The starting design was a 78-residue minibinder that laid two helices across a surface made mostly of loops. Its target was a predicted phage recombinase of the RecA/RadA family from Paracoccus thiocyanatus. All structures and binding outcomes here were computed, not measured.

Target sequence: MKNFIAAGDSITVLVDDIAMGTPITAGTGQIIGGIFGVAANSTGPVDIDDGSSVVLNLTGIYDLPKAPSQAWTVGAKVYWDTTNYRCTSEAGSNPLIGIAVLAVGATAAETTGRVRLNGVAL

Starting design: SKEARMARLEERFRKEMALLSSHVAKNEAKLKKVEESDMDDAKKEAKVADIKSAIAQQYERMQMVINFYKKKKKKILQ

Folding the sequences together gives this model.
């Protein structure tokens, strides 16, 4: 295989394009450079002088924060609410990031959803 | 150089504050629509609480950005 580099399940990206002064916490959903992934590592507050980097997991199944009072069925399309930093089944202008793999009800307390990431560009 | 570092800091600060302000504006518009809607009172109250919580979190993020900006500016100008 002459052109194979890696499996592509994760990438390392510079965090220049994310929130200034806000740390990245491992396990959180992040959009960097038009790519959605789950951070594999934490950083300190993003700095203008040092290129911090983060490994984004682009595939896999993760428990992620979810909009409350919103039922999901298995196979429902899951979008990332870039305004509120959580998953939603409401498309709107939100990018598609995967599908639900566990049903959840519509109570206000059901604020976690299980998502299989689609691993594609936003 | 000191000038180049300050320029990058000012650019990132303005960009981030503009983004967070736009998120607050989106949620304030959403809040107004929910308050004016015909939805059930219990459902409306829950949505209002969620939106207000999101706005509060957005203001907290703005404060974190402001605090970082102040610290970094002081270090650059030392």
């Amino acid at each position: 295989m002459k052109n194979f580099i890696a499996a592509g399940d994760s990438i390392t990206v510079l965090v220049d394009d994310i929130a200034m002064g806000t740390p990245i916490t491992a396990g959180t959903g992040q959009i960097i450079g038009g790519i959605f992934g789950v951070a594999a590592n934490s950083t300190g507050p993003v700095d203008i002088d040092d290129g911090s980097s983060v490994v984004l997991n682009l595939t896999g199944i993760y428990d992620l924060p979810k909009a409350p009072s919103q039922a999901w069925t298995v196979g429902a399309k899951v979008y990332w609410d870039t305004t509120n930093y959580r998953c939603t089944s409401e498309a709107g202008s939100n990018p598609l990031i995967g599908i639900a793999v566990l049903a959840v009800g519509a109570t206000a307390a059901e604020t976690t959803g299980r998502v299989r990431l689609n691993g594609v560009a936003l | 150089s000191k000038e180049a570092r300050m320029a990058r800091l000012e650019e990132r600060f303005r960009k981030e504050m503009a983004l967070l302000s736009s998120h607050v504006a989106k949620n304030e518009a959403k809040l107004k629509k929910v308050e004016e809607s015909d939805m059930d009172d219990a459902k409306k109250e829950a949505k209002v609480a969620d939106i207000k919580s999101a706005i509060a979190q957005q203001y907290e993020r703005m404060q974190m950005v402001i605090n970082f900006y102040k610290k970094k500016k002081k270090k650059i100008l030392q």

At one end of the interface, binder residues R5, R8 and K72 formed salt bridges with the target's D49, and K72 also paired with target D47. Nearby, the binder's L9, F13, V65 and F68 gathered around target M20. The other end was more polar: binder N27 hydrogen-bonded to target N84, binder Q58 to the backbone of target T83, and binder D50 made a salt bridge with target R86. Each new design was built from the best one so far, the current lead, and compared with it.

The first mutation, A to N at position 54 in the second helix, raised predicted affinity. Alanine had only grazed the target's N84, whereas asparagine rested against it, probably because the longer polar side chain could better reach this polar loop. The design became the current lead.

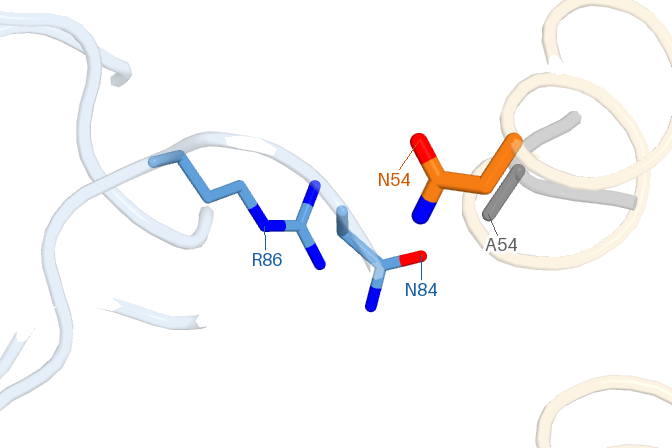
A to N at position 54, with the old side chain in gray, the new one in orange, and target N84 and R86 in blue. These views use one predicted model apiece and draw its polar contacts as dashes; the description keeps to bonds found in a majority of the models.

With N to T at position 27, in the first helix, predicted affinity fell sharply. The hydrogen bond to target N84 disappeared, and the shorter threonine only brushed target T83. New hydrogen bonds from binder N54 and R61 apparently could not compensate, and N27 stayed.

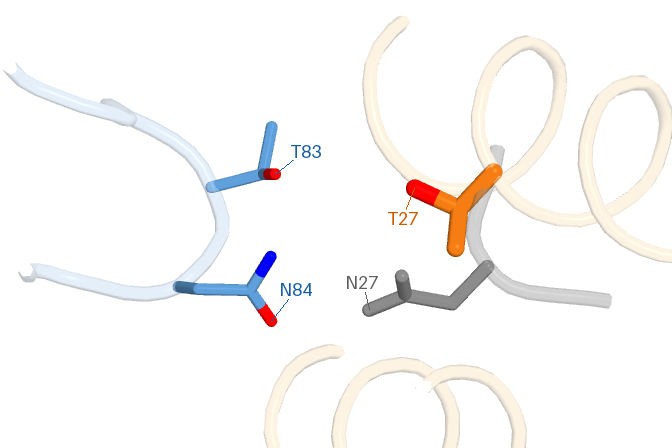
N to T at position 27, beside target T83 and N84.

Changing Y to M at position 69, in the second helix, left predicted affinity about the same. Both side chains lay at the fringe of target M20, suggesting a minor role for this position. Binder K72 lost its contact with target I48, and the mutation was not kept.

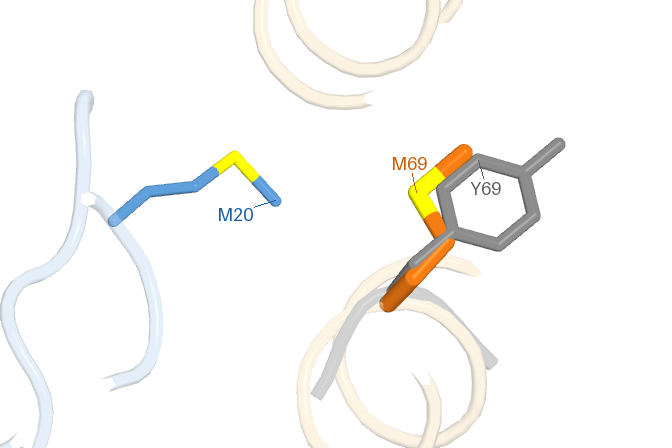
Y to M at position 69, near target M20.

The mutation D to M at position 50, in the second helix, was expected to reduce affinity greatly. Aspartate had lain against target P68 and paired with the positive charge of R86 on a target strand. Neutral methionine could not form that salt bridge, and the design could not be placed reliably on the target.

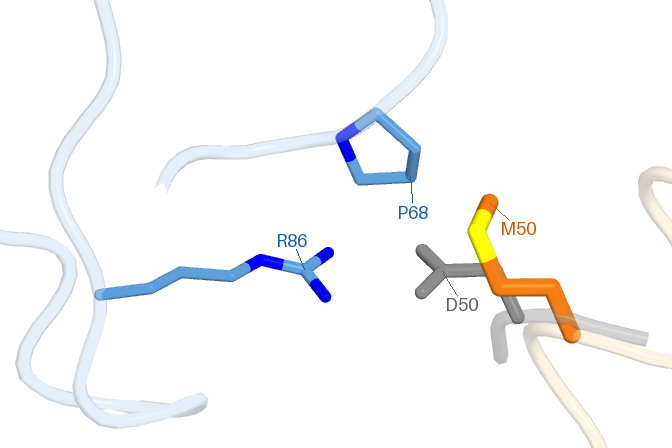
D to M at position 50, with target P68 and R86.

Predicted affinity also dropped steeply for D to W at position 50, again without a dependable model of the complex. Since neither a flexible hydrophobic side chain nor a large aromatic one could replace aspartate, its pairing with target R86 was probably what mattered. The current lead kept D50.

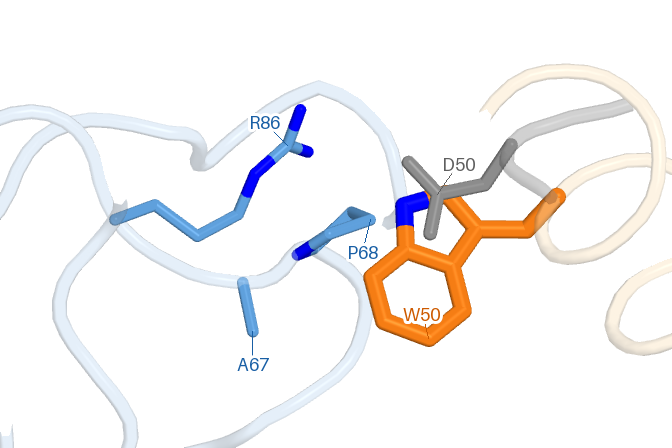
D to W at position 50, with target A67, P68 and R86.

The next design combined N to Y at position 54 with F to P at position 68, and predicted affinity fell far below that of the current lead. Binder N54 had touched target N84, while F68 had covered target M20, G21, P45 and D47. No trustworthy binding arrangement emerged. Proline would remove the aromatic surface and could distort the second helix, but its effect could not be separated from the tyrosine's. Both were dropped.

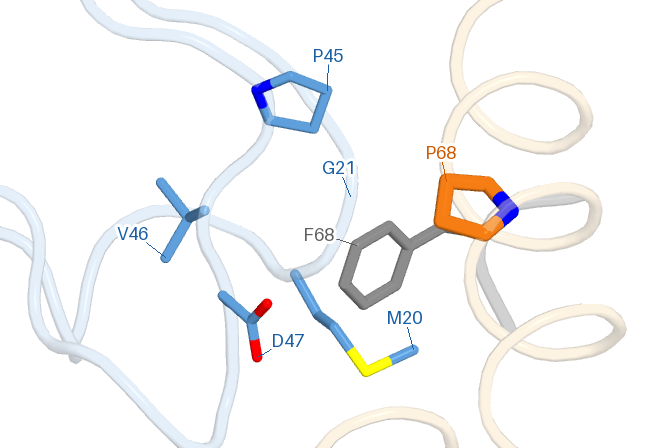
F to P at position 68, with the variant laid onto the earlier design's pose beside target M20, G21, P45, V46 and D47.

Reversing a charge in the second helix, R to E at position 61, caused a large fall in predicted affinity. Arginine had leaned on target Y85, which glutamate scarcely reached, and the salt bridge from binder K72 to target D49 was among the contacts lost elsewhere. An aromatic ring generally suits a long cationic neighbor better than a carboxylate, which may explain the result. R61 was retained.

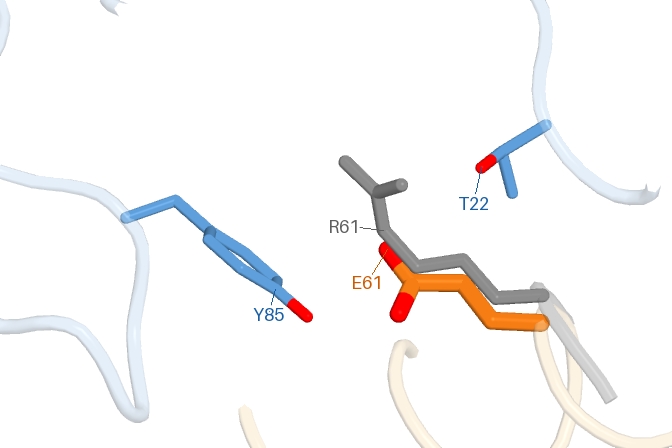
R to E at position 61, near target T22 and Y85.

The mutation N to L at position 27 was expected to reduce affinity and was set aside. Leucine settled against target T83 but could not hydrogen-bond to target N84, although binder N54 now did. Leucine and threonine had both given up the same bond, which suggested that it was worth making from position 27.

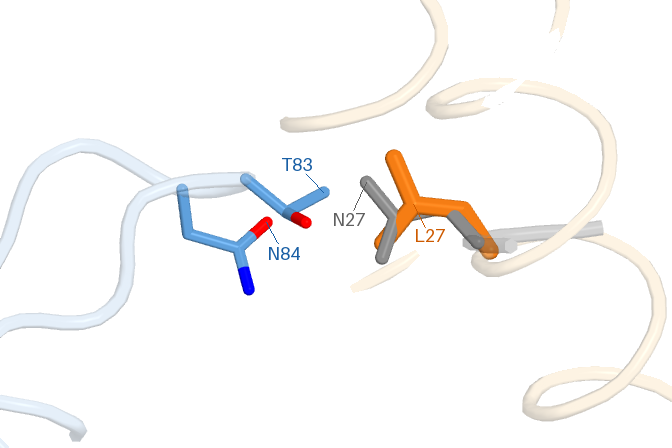
N to L at position 27, beside target T83 and N84.

When E to S at position 16 was paired with K to L at position 43, predicted affinity rose. In the first helix, serine kept glutamate's contact with target A19 and its hydrogen bond to the backbone of target M20, though it no longer nestled against M20. In the second, leucine just reached target S69, where lysine had made no lasting contact. Removing a negative charge near an acidic stretch of the target may have helped, but neither mutation was tested alone. Both entered the current lead.

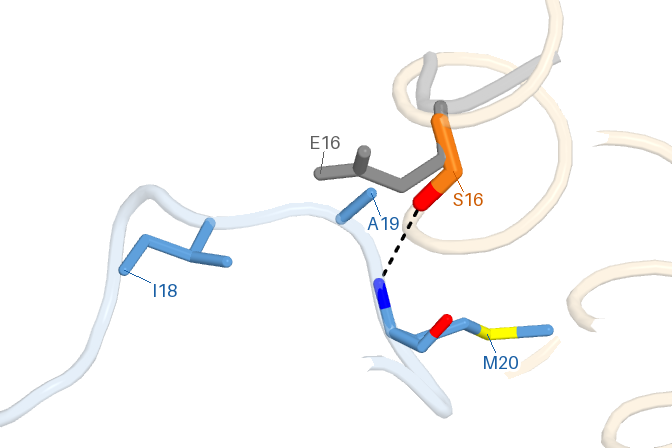
E to S at position 16, with target I18, A19 and M20.

A further change there, S to R at position 16, was expected to enhance affinity. Arginine reached well beyond serine's small footprint, lying along target I18, A19 and M20 and hydrogen-bonding to the backbones of I18 and M20 and to target T22. Its length and hydrogen-bond donors seemed well matched to this loop. Binder R12 also gained salt bridges to target D17 and D49, while binder R5 and L9 lost contacts. This design became the current lead.

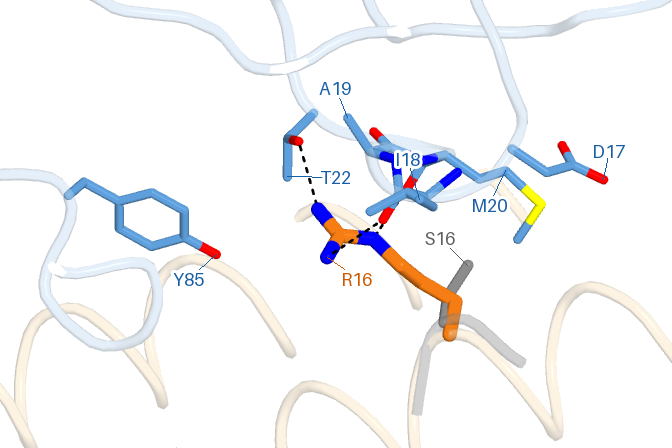
S to R at position 16, with target D17, I18, A19, M20, T22 and Y85.

Together, E to A at position 45 and N to D at position 67 lowered predicted affinity, and neither was kept. These second-helix positions made no persistent target contact before or after, so direct contacts did not explain the result. Elsewhere, among other shifts, binder R16 let go of target I18.

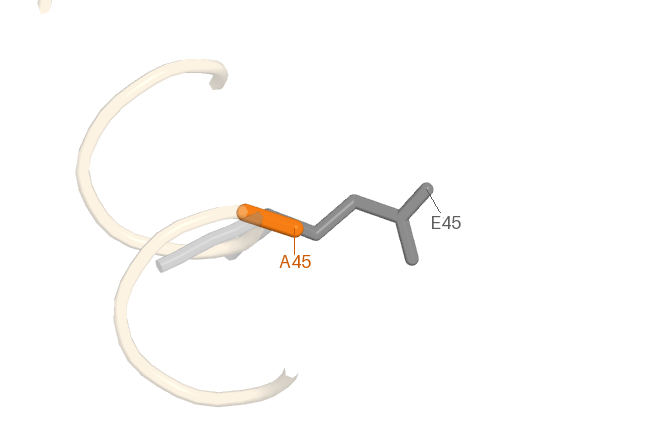
E to A at position 45, with no target residue close enough to be drawn.

Predicted affinity fell with R to N at position 61. In the current lead, arginine touched target T22 and Y85, whereas asparagine held neither. As with glutamate, the replacement was probably too short and lacked the positive charge to engage the tyrosine well, so arginine remained.

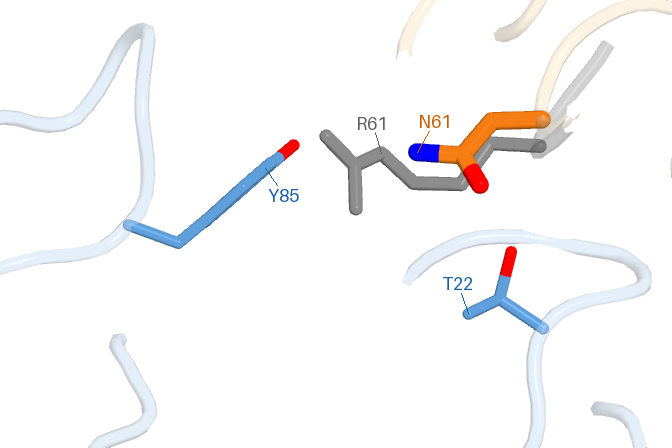
R to N at position 61, near target T22 and Y85.

The mutation A to D at position 46, in the second helix, made no appreciable difference to predicted affinity. Alanine had skimmed target S69 and A108, and aspartate sat more firmly against A108. Closer contact at this edge of the site seemed to add little, and the current lead was unchanged.

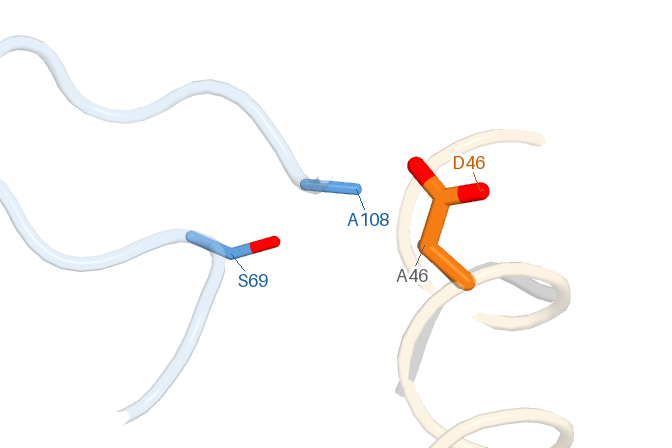
A to D at position 46, with target S69 and A108.

Changing R to F at position 16 was expected to reduce affinity. The ring spread over target D17 through M20 but made none of arginine's hydrogen bonds, and binder R12 lost its salt bridge to target D49. Covering this loop thus appeared less useful than both covering it and bonding to it. R16 stayed.

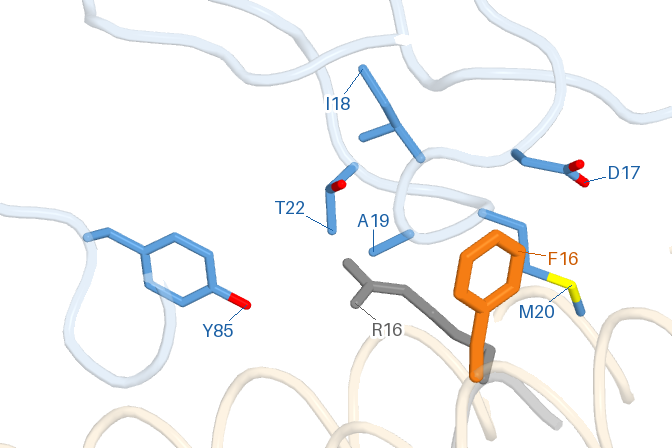
R to F at position 16, with target D17, I18, A19, M20, T22 and Y85.

For M to F at position 64, in the second helix, predicted affinity declined. Methionine had rested on target T22, whereas phenylalanine met target G21 and P23. Binder R16 also lost its hydrogen bond to the backbone of target M20, so the rigid ring may have disturbed the fit along this loop. The mutation was discarded.

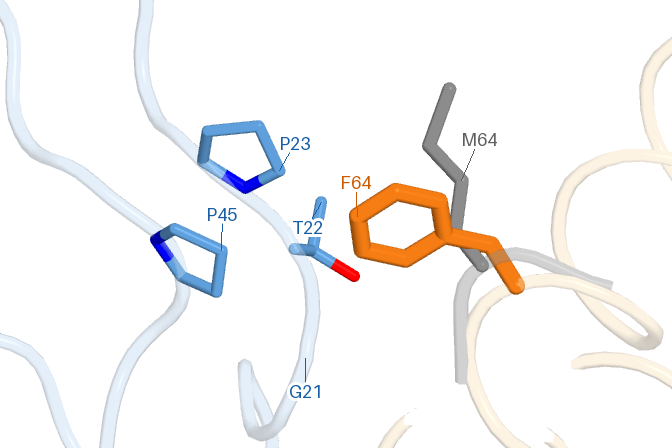
M to F at position 64, with target G21, T22, P23 and P45.

A design carrying H to L at position 23 and F to S at position 68 was expected to reduce affinity severely. Histidine, in the first helix, had contacted target T83, and phenylalanine had covered target M20, G21 and D47. The altered binder's placement was too uncertain to read contacts from, and it was not carried forward. Loss of the aromatic ring was a plausible cause, but once more a second mutation clouded the comparison.

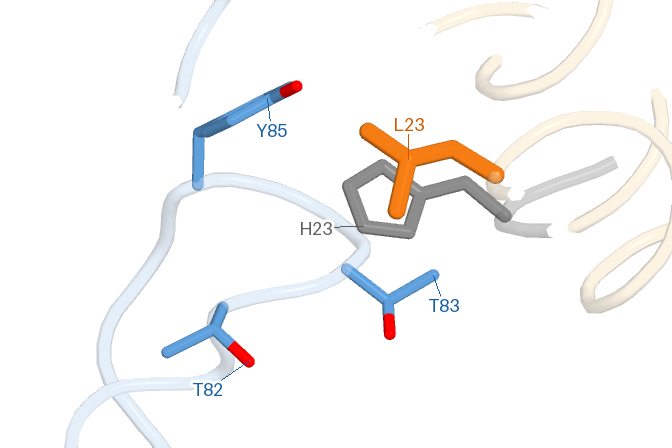
H to L at position 23, near target T82, T83 and Y85.

Combining L to T at position 19 with Q to F at position 58 sent predicted affinity sharply down. Threonine lost leucine's faint contact with target I18. Phenylalanine lay against target Y85 but gave up glutamine's hydrogen bond to the backbone of target T83. That exchange may have been costly, though the pairing left the cause open, and neither mutation was kept.

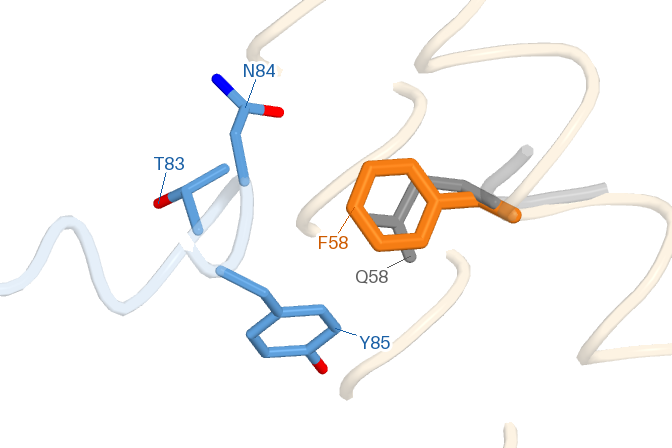
Q to F at position 58, with target T83, N84 and Y85.

Predicted affinity held roughly steady after F to W at position 13, in the first helix. The larger ring made less contact with target M20, while binder R12 gained a salt bridge to target D47. These changes may have offset each other, and the current lead kept F13.

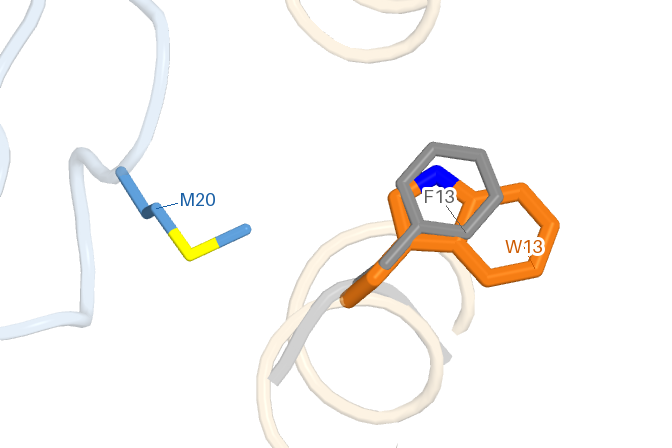
F to W at position 13, beside target M20.

The reversion N to A at position 54 lowered predicted affinity, so asparagine stayed. Contact with target N84 dwindled to a graze, and binder R61 lost touch with target T22. Asparagine had now outperformed alanine in two backgrounds, supporting the idea that its reach toward target N84 was useful.

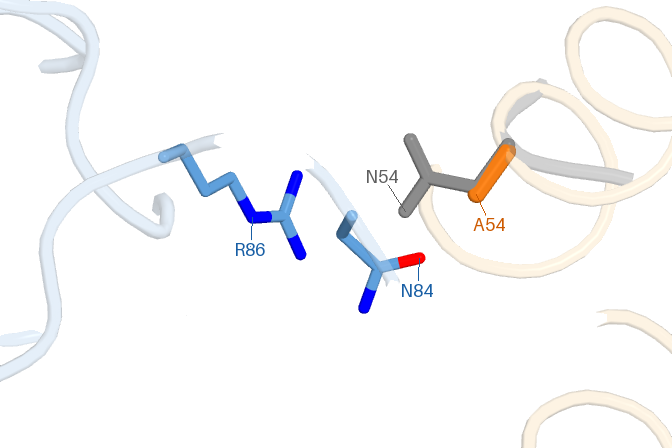
N to A at position 54, with target N84 and R86.

The best design overall was the one produced by S to R at position 16. It differed from the start by E to R at position 16, K to L at position 43 and A to N at position 54, and its predicted affinity was far higher, with a confidently modelled interface.

Final design: SKEARMARLEERFRKRMALLSSHVAKNEAKLKKVEESDMDDALKEAKVADIKSNIAQQYERMQMVINFYKKKKKKILQ

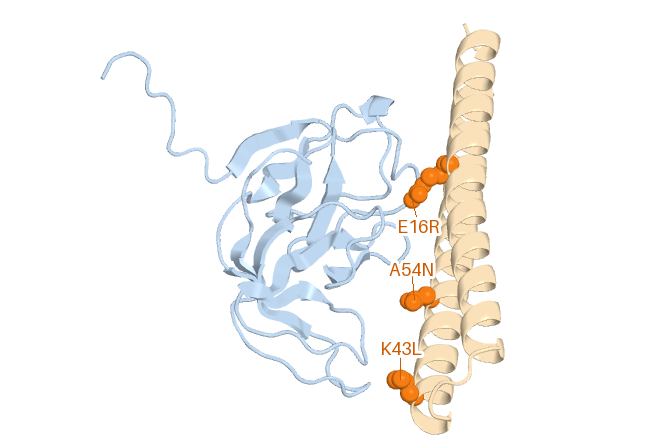
The whole final complex, with the target in pale blue, the binder in pale orange, and side chains that differ from the start as orange spheres.

Taken together, the predictions favored a binder that matched this target's loops with side chains of suitable reach and polarity. Along the target loop from D17 to T22, they preferred arginine at binder position 16, which offered both surface contact and hydrogen bonds, over serine or phenylalanine. Binder F13, M64, V65 and F68 supplied the hydrophobic surroundings, with flexible methionine preferred to phenylalanine at 64. Binder R12 and K72 provided positive charges for target D17, D47 and D49, although neither was mutated.

Against target T83 to R86, the predictions favored asparagine at binder positions 27 and 54, an acidic residue at 50 and a long, positive arginine at 61. Keeping binder H23, Q58 and F68 also looked prudent, but that evidence came only from paired mutations, as did the case for L43. The changes to avoid were removing the charge at 50, shortening or reversing the charge of the side chain at 61, and trading hydrogen bonds for hydrophobic bulk.